# Mutations at the interface between an antibody Fv and a HicA family toxin

The starting design was an antibody Fv that lay across the strands and a neighbouring helical surface of an addiction module toxin of the HicA family. The effects described here were computational: prediction, not experiment, supplied every structure and decided every outcome.

Target, possibly one domain of the toxin: MTRQQEILKKLRKAARSAGYTFEFSRSGGNHDIYDLDGVMIVVPRHRDINELTAVSIYKAAETKLGEKWWK

Starting design: VH: QVQLVESGGGVVQPGRSLRLSCASSGFTFSSYFDHWVRQPPGKGLEWVAFIYQYVDFKYYSDSVKGRFTISRDNSKNTVYLQMNSLRAEDTALYYCAREVLVRGRRSHLAYWGQGTLVTVSS VL: EIVLTQSPSSLSASVQDRVTITCRASQVVDKHLAWFQQKPGKAPKLLIYAASNLQSGVPSRFRGSGSGTDFTLTISSLQPEDFATYYCQQSHSLSYTFGGGTKVDIK

A model of the two together, with the target as the first chain:
Amino acid sequence: MTRQQEILKKLRKAARSAGYTFEFSRSGGNHDIYDLDGVMIVVPRHRDINELTAVSIYKAAETKLGEKWWK
Amino acid sequence: QVQLVESGGGVVQPGRSLRLSCASSGFTFSSYFDHWVRQPPGKGLEWVAFIYQYVDFKYYSDSVKGRFTISRDNSKNTVYLQMNSLRAEDTALYYCAREVLVRGRRSHLAYWGQGTLVTVSS
Amino acid sequence: EIVLTQSPSSLSASVQDRVTITCRASQVVDKHLAWFQQKPGKAPKLLIYAASNLQSGVPSRFRGSGSGTDFTLTISSLQPEDFATYYCQQSHSLSYTFGGGTKVDIK
């Protein structure tokens, strides 16, 4: 299990390092939608997120942050 | 070159089920939603459902909620619509469409298939 | 659910006429409003997104305007290929909706 806030922190840090913006866009019920410099990143609204879901969130960011950027 | 192709339509009796497929090809990978939009013969467009590519994030119109299930198989670049408890008012041409980002941040339904016809009649 | 009401439901016009179609939302949709063109037997084609942005490959005679609840599609000089049905569509709510359509016929 990975904490949601650690996922968001990792995304923010990597986006900043790459020169991209990472901003909250809107809520979608049980998910929050973020804008990674023109790429939608949808994140479940749970304190703890399973590892497969965490990888799925990171994969959504690969077009901006690079292949396997979270490793 | 980019293409969405629907399949699985047909004639069925009320109360029965059908599964529609939407196969995509030629797209550059990006963040997108895939949609089903239907159009009864001679009538307007009605949005049905969408699904996000990565995490489990999907929405349904009130008219199909509880009866239809949207799903995806990313290994096959295919989105499905499982339609249960079909009614006469579900008769329509069913389009799949892809919503993508254009010029910064705005998403829109830019890509459409040609549709697959579902007829629900006794 | 956000209801989109289009006016008129149909109209007749001549080539080179200026055509105006309106879309009114039952709730504020900010600029999350798109316009589509559909010809018989064809899939809808996106014309305008985010209320006023012209989609790539769409002629500049198409213009979108408005925000909030009141939106307009204008065709500044109608061409023979513009005879079609036009739909507005909102994405402000994640329960997307379409307007009822406006059929534009040749006079």

Heavy- and light-chain residues carry the prefixes H: and L:, and target residues carry none. Numbering is sequential along each chain and follows no antibody scheme.

CDR-H1 rested on M40, while CDR-H2 stretched from the strand residues G28, H31, I33 and V42 to the helical residues S56, I57, K59 and A60. CDR-H3 met D35, and CDR-L3 lay against R26 and G28. Each mutant was made from, and compared with, the best design so far, termed the baseline.

## H:S31A

H:S31, in CDR-H1, lay against M40 and hydrogen-bonded to its backbone. Checked in silico, the alanine mutant looked like a better binder, and it became the baseline. H:A31 only grazed V39, M40 and A60, while H:V55 exchanged its contact with V42 for one with P44 and gained a backbone hydrogen bond to S56. A small nonpolar side chain may have let the loops settle more favourably, although the contacts did not establish this.

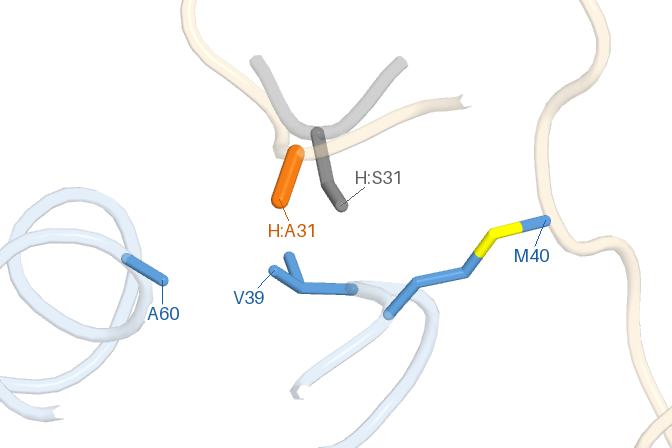
H:S31A beside V39, M40 and A60, with the old side chain in gray, the new one in orange and target residues in blue. Dashes in these pictures mark polar contacts in a single prediction; the text follows the consensus of the predictions, so the two can differ.

## H:Y54K

H:Y54, in CDR-H2, rested on K59 and A60. The lysine mutant's predicted affinity sank far below the baseline, and the model could not place it reliably on the target. Losing a broad ring and bringing a positive charge near K59 were both plausible causes.

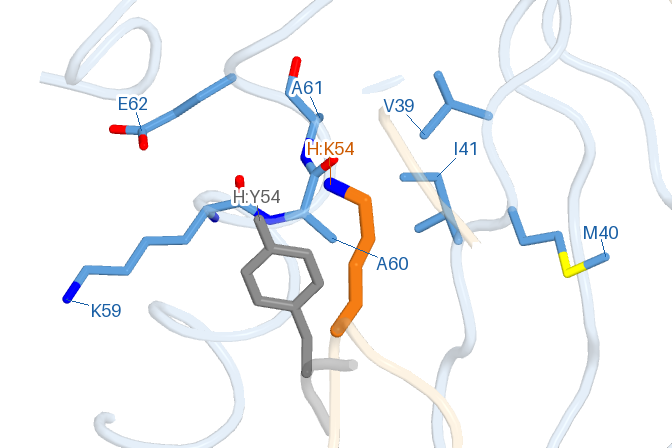
H:Y54K laid onto the baseline pose, with M40, K59, A60 and E62 among the target residues drawn.

## H:V55P and L:L94M

H:V55, in CDR-H2, contacted P44, T53 and I57 and made the backbone hydrogen bond to S56; L:L94, in CDR-L3, touched G28. Modelled engagement of the target waned sharply in the double mutant. H:P55 held no consistent contact and H:F57 left I33, although L:M94 reached R26, G28 and I33, and H:E99 formed a salt bridge with R26. Proline, which constrains the backbone and lacks an amide hydrogen, was the likelier culprit, but neither mutation was tested alone.

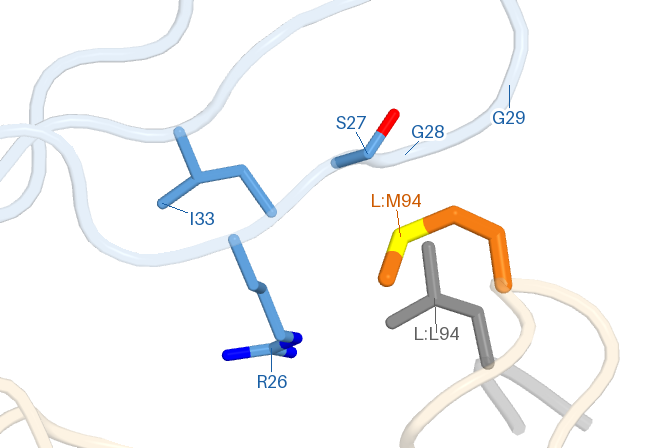
L:L94M with target residues R26, G28 and I33.

## H:V55T

Threonine kept the shape of H:V55, the residue against P44, T53, S56 and I57, but replaced a methyl group with a hydroxyl. Relative to the baseline, the predicted interaction was much weaker. H:T55 touched only S56, H:F57 lost I33, and H:Y59 lost its hydrogen bond to the G28 backbone. The largely nonpolar surface of P44 and I57 probably offered little to repay desolvating a hydroxyl.

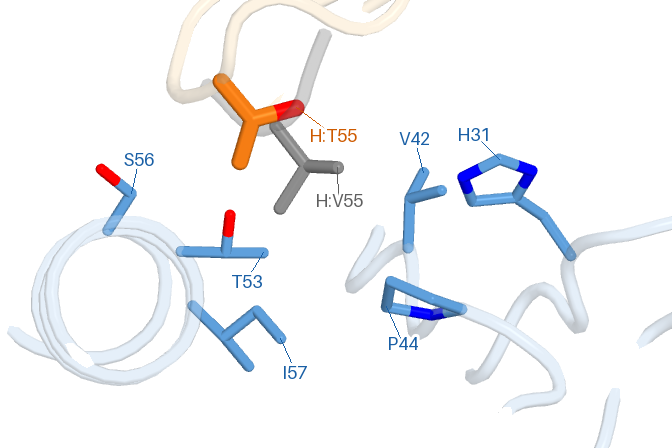
H:V55T among P44, T53, S56 and I57.

## H:A31L and H:F33W

This mutant enlarged both H:A31, which brushed V39, M40 and A60, and H:F33, which sat on I33, M40 and V42. In silico it looked like a far poorer binder. No dependable binding pose emerged. Crowding of CDR-H1 against the strands was a reasonable explanation, though the blame could not be divided between the mutations.

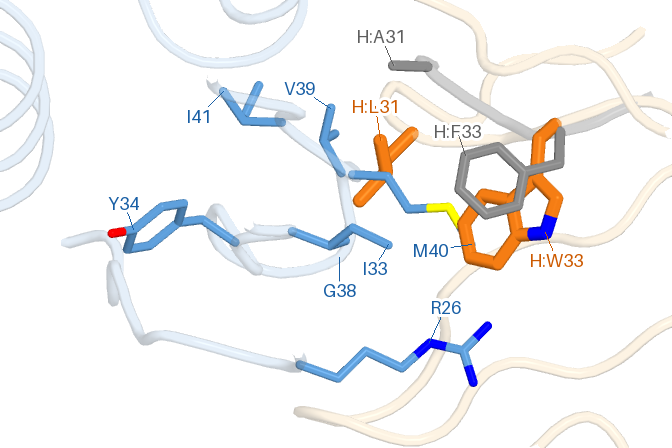
H:A31L and H:F33W laid onto the baseline pose near I33, V39 and M40.

## H:F33Y

Here a single hydroxyl was added to the H:F33 ring, which covered I33, M40 and V42. Computed affinity fell well below that of the baseline. H:Y33 retained only M40, and H:V55 lost T53. This hydrophobic patch seemingly had neither room nor a partner for a polar tip.

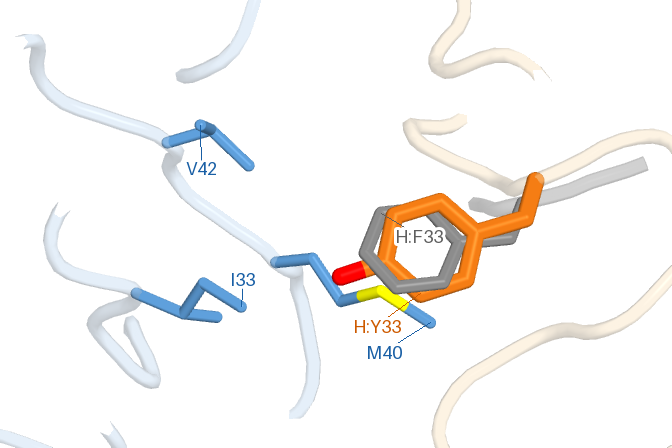
H:F33Y against I33, M40 and V42.

## H:A31I

Isoleucine replaced H:A31 and its light contacts with V39, M40 and A60. Predicted engagement of the target declined. H:I31 pressed on V39 and A60, but in CDR-H3, H:L101 lost G38 and V39, and H:R105 lost a salt bridge with E23. The branched side chain may have won local contact by holding the neighbouring loop away from the target.

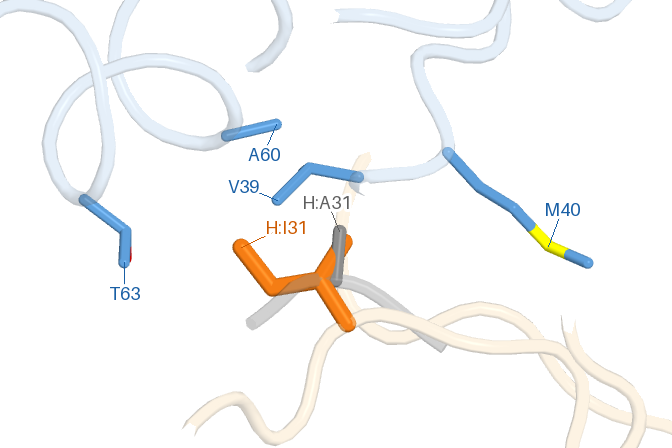
H:A31I near V39, M40, A60 and T63.

## H:V55I

This mutation added one carbon to H:V55, which faced P44, T53, S56 and I57. The modelled interaction was neither stronger nor weaker than in the baseline, so valine was kept. H:I55 contacted V42, P44, S56 and I57, and H:E99 gained a salt bridge with R26. Taken with the threonine mutant, this suggested that hydrophobic character mattered more here than a small difference in size.

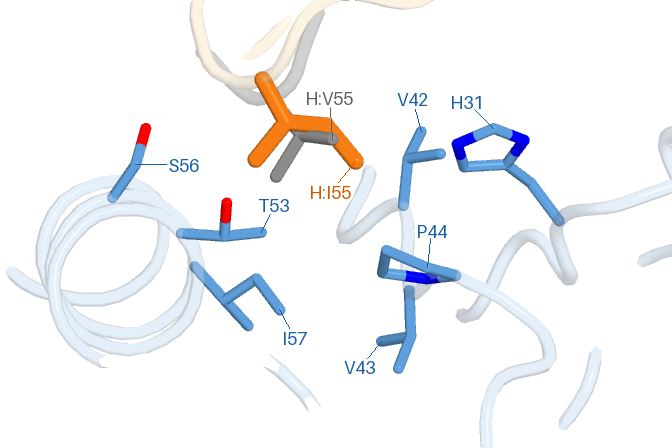
H:V55I with V42, P44, S56 and I57.

## H:Y52L

H:Y52, in CDR-H2, leaned on M40 and V42 and hydrogen-bonded to the backbone of both. The leucine mutant was predicted to be a much worse binder. Its position on the target was uncertain. Leucine has no hydroxyl to offer the strand backbone and no flat ring, and either loss could have mattered.

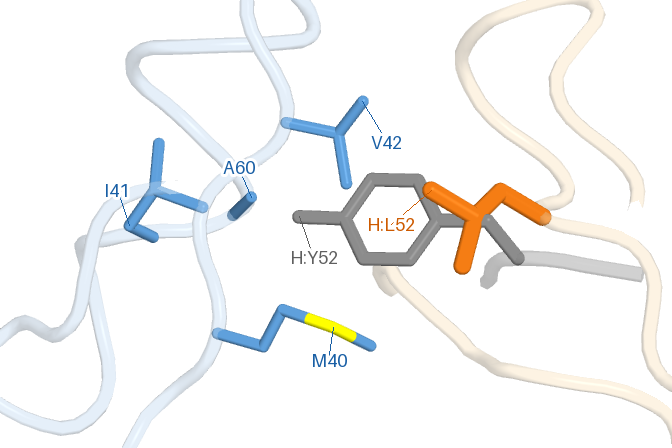
H:Y52L beside M40, I41 and V42.

## H:A31P and H:Y32L

These adjacent CDR-H1 positions touched the target only lightly, H:A31 at V39, M40 and A60, and H:Y32 at M40. The double mutant's expected affinity dropped below the baseline. H:L32 settled against M40, but H:P31 made no lasting contact and H:Y52 lost its packing on M40. H:V55 regained V42 while losing T53 and the hydrogen bond to S56. An altered CDR-H1 may have disturbed CDR-H2, though neither mutation could be singled out.

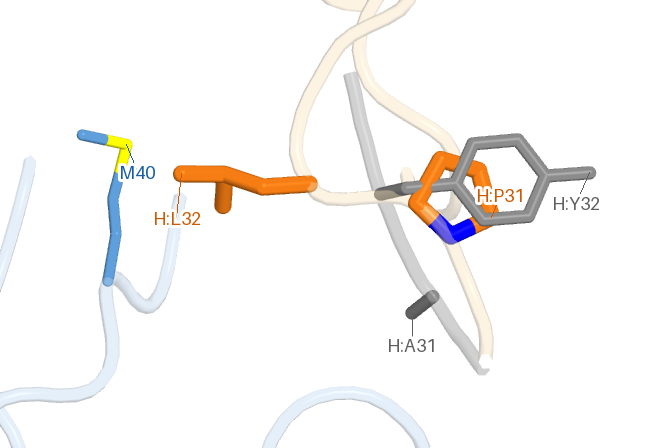
H:A31P and H:Y32L near M40, with the old binder laid onto the new pose.

## H:L101F

H:L101, in CDR-H3, lay over D35, G38, V39 and M40, where the target chain turns between strands. With phenylalanine, modelled engagement intensified, and the mutant became the baseline. H:F101 kept all those contacts and added S25, while H:R103 formed a salt bridge with D37 and H:V55 lost P44. The broader ring probably covered this surface more fully and may have helped position the rest of the loop.

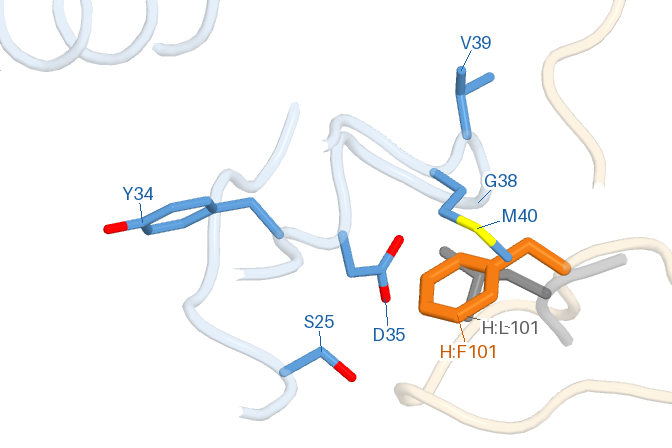
H:L101F over S25, D35, G38, V39 and M40.

## H:Y52M and H:Y59W

Both CDR-H2 tyrosines hydrogen-bonded to the target backbone, H:Y52 at M40 and V42, and H:Y59 at G28. Relative to the baseline, replacing them made the predicted interaction far weaker. The model found no convincing arrangement for the complex. The result agreed with H:Y52L in suggesting a need for tyrosine at H:52, but left the separate effect of H:Y59W unknown.

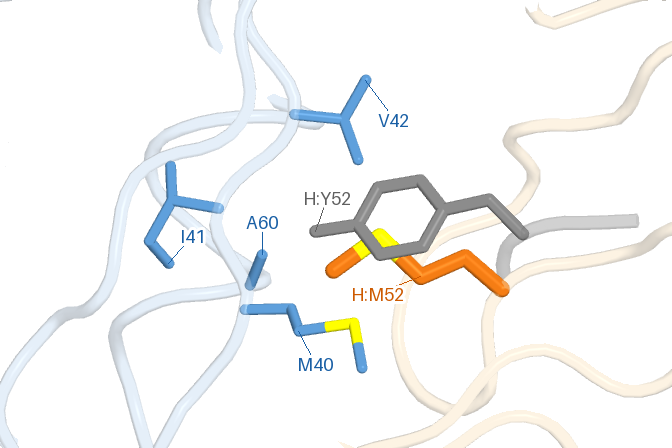
H:Y52M beside M40, I41 and V42.

## H:F57Y

H:F57, in CDR-H2, spanned G28, H31, I33 and V42. In the calculations, the tyrosine mutant looked like a weaker binder. H:Y57 gained a hydrogen bond to the G28 backbone but no longer touched I33. The new bond apparently did not repay the lost hydrophobic contact and the cost of desolvating the hydroxyl.

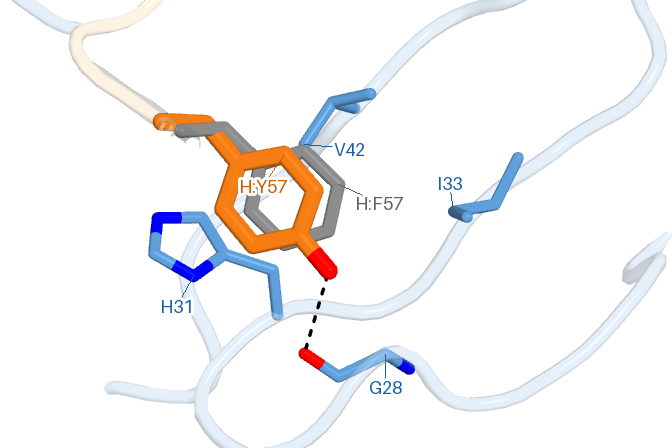
H:F57Y with G28, H31, I33 and V42.

## H:F101R

Arginine replaced the H:F101 ring, which covered S25, D35, G38, V39 and M40. Predicted affinity fell far short of the baseline. H:R101 touched only M40, and H:R105 lost both its salt bridge with E23 and its packing on D35. Despite the nearby acidic residues, this position seemed to need nonpolar cover, and further positive charge may have unsettled a loop already rich in arginine.

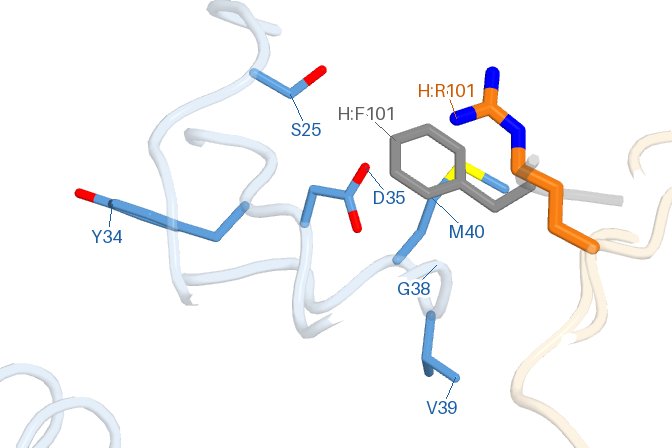
H:F101R near S25, D35, G38, V39 and M40.

## H:F101M and L:L94F

This mutant exchanged H:F101, over S25, D35, G38, V39 and M40, for methionine, and L:L94, against G28, for phenylalanine. Computed engagement of the target increased, and both mutations were carried into the baseline. H:M101 kept the ring's contacts except S25, while L:F94 spread across R26, G28 and I33. H:V55 recovered P44, and H:A31 lost M40.

Methionine presumably preserved the nonpolar cover at H:101 while the new ring extended the light chain's reach. Neither could be credited alone, however, and L:M94 had reached the same residues in a mutant that fared much worse.

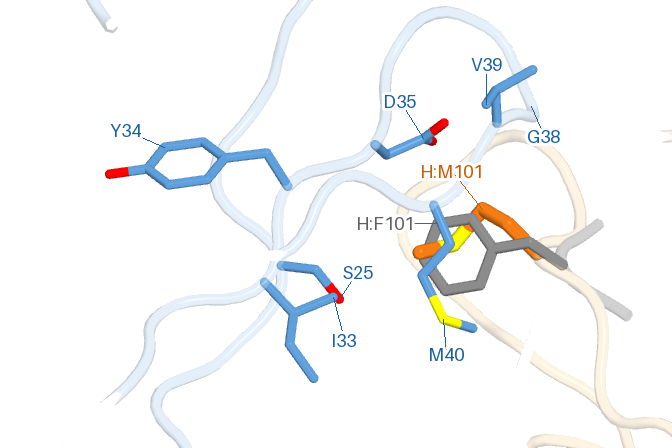
H:F101M with D35, G38, V39 and M40.

## L:H32F

L:H32, in CDR-L1, just skimmed R26. With phenylalanine in its place, the interaction was predicted to be about as strong as in the baseline, and the mutation was not retained. L:F32 did rest against R26, but the added contact evidently contributed little, perhaps because CDR-L3 already held that arginine.

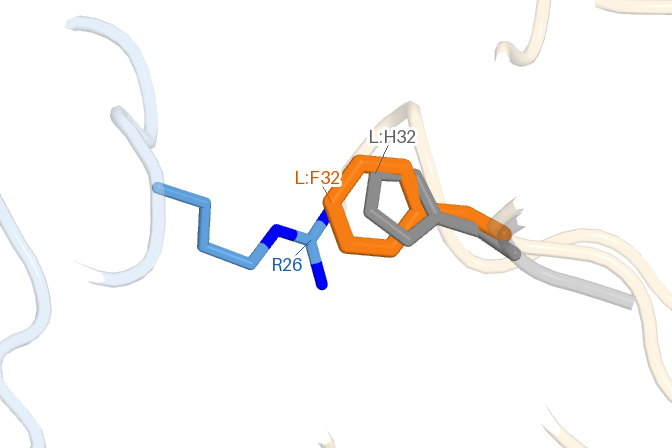
L:H32F beside R26.

## H:F29S

H:F29, in CDR-H1, had no regular contact with the target. Checked in silico, the serine mutant looked like an equivalent binder, and the baseline stood. H:S29 touched T63 on the helical surface, while H:G104 lost a backbone hydrogen bond to D35. The gain and the loss may have offset each other.

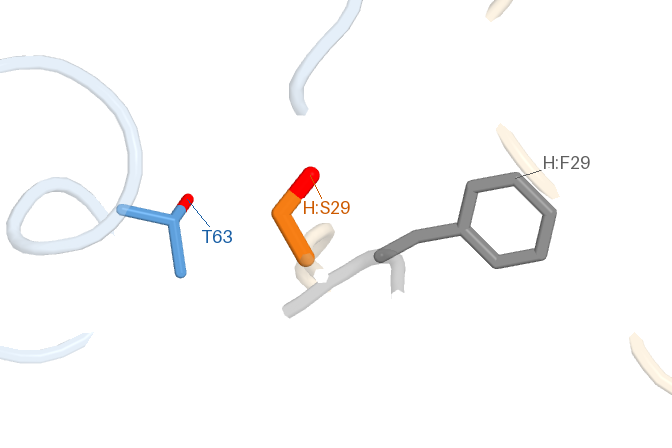
H:F29S beside T63.

## The resulting design

The best design was the H:F101M and L:L94F mutant, which differed from the start by H:S31A, H:L101M and L:L94F. It was predicted to bind far better than the starting design, and its interface was modelled with confidence.

Final design: VH: QVQLVESGGGVVQPGRSLRLSCASSGFTFSAYFDHWVRQPPGKGLEWVAFIYQYVDFKYYSDSVKGRFTISRDNSKNTVYLQMNSLRAEDTALYYCAREVMVRGRRSHLAYWGQGTLVTVSS VL: EIVLTQSPSSLSASVQDRVTITCRASQVVDKHLAWFQQKPGKAPKLLIYAASNLQSGVPSRFRGSGSGTDFTLTISSLQPEDFATYYCQQSHSFSYTFGGGTKVDIK

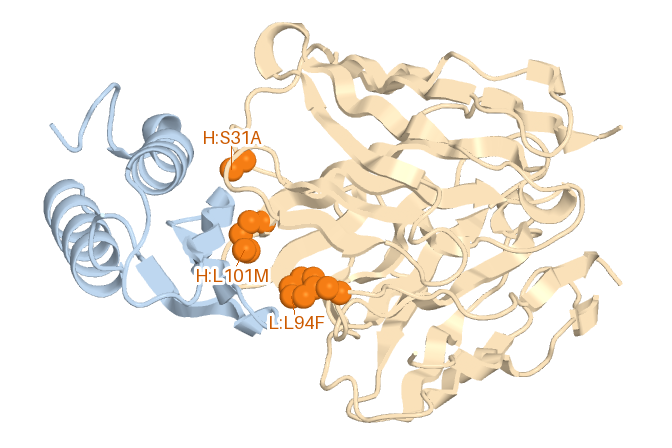
The whole final complex, with the target in pale blue, the binder in pale orange and the side chains that differ from the start as orange spheres.

## What the predictions favoured against this target

The predictions favoured hydrophobic cover of the strand face formed by I33, M40 and V42, with phenylalanine at H:33 and H:57. Tyrosine suited H:52, where it could hydrogen-bond to the backbone of M40 and V42. Toward the helical surface, tyrosine was preferred to lysine at H:54, and valine or isoleucine suited H:55, beside P44 and I57. At H:31, alanine fared best.

The surface from D35 to M40 favoured a large nonpolar residue at H:101, either phenylalanine or, in combination with L:F94 over R26, G28 and I33, methionine. Polar contacts surrounded this core in the final model: H:R103 and H:R105 paired with D37 and E23, H:Y59 bonded to G28, and the backbones of L:S91 and L:H92 bonded to R26. None of these residues was mutated alone, so their individual worth remained uncertain.

The predictions argued against added hydroxyls at H:33, H:55 and H:57, positive charge at H:54 and H:101, bulk at H:31, and any loss of H:Y52. Proline at H:31 or H:55 also appeared unfavourable, though it was seen only in double mutants. A new contact was not enough in itself, especially when it came at the expense of packing elsewhere in the interface.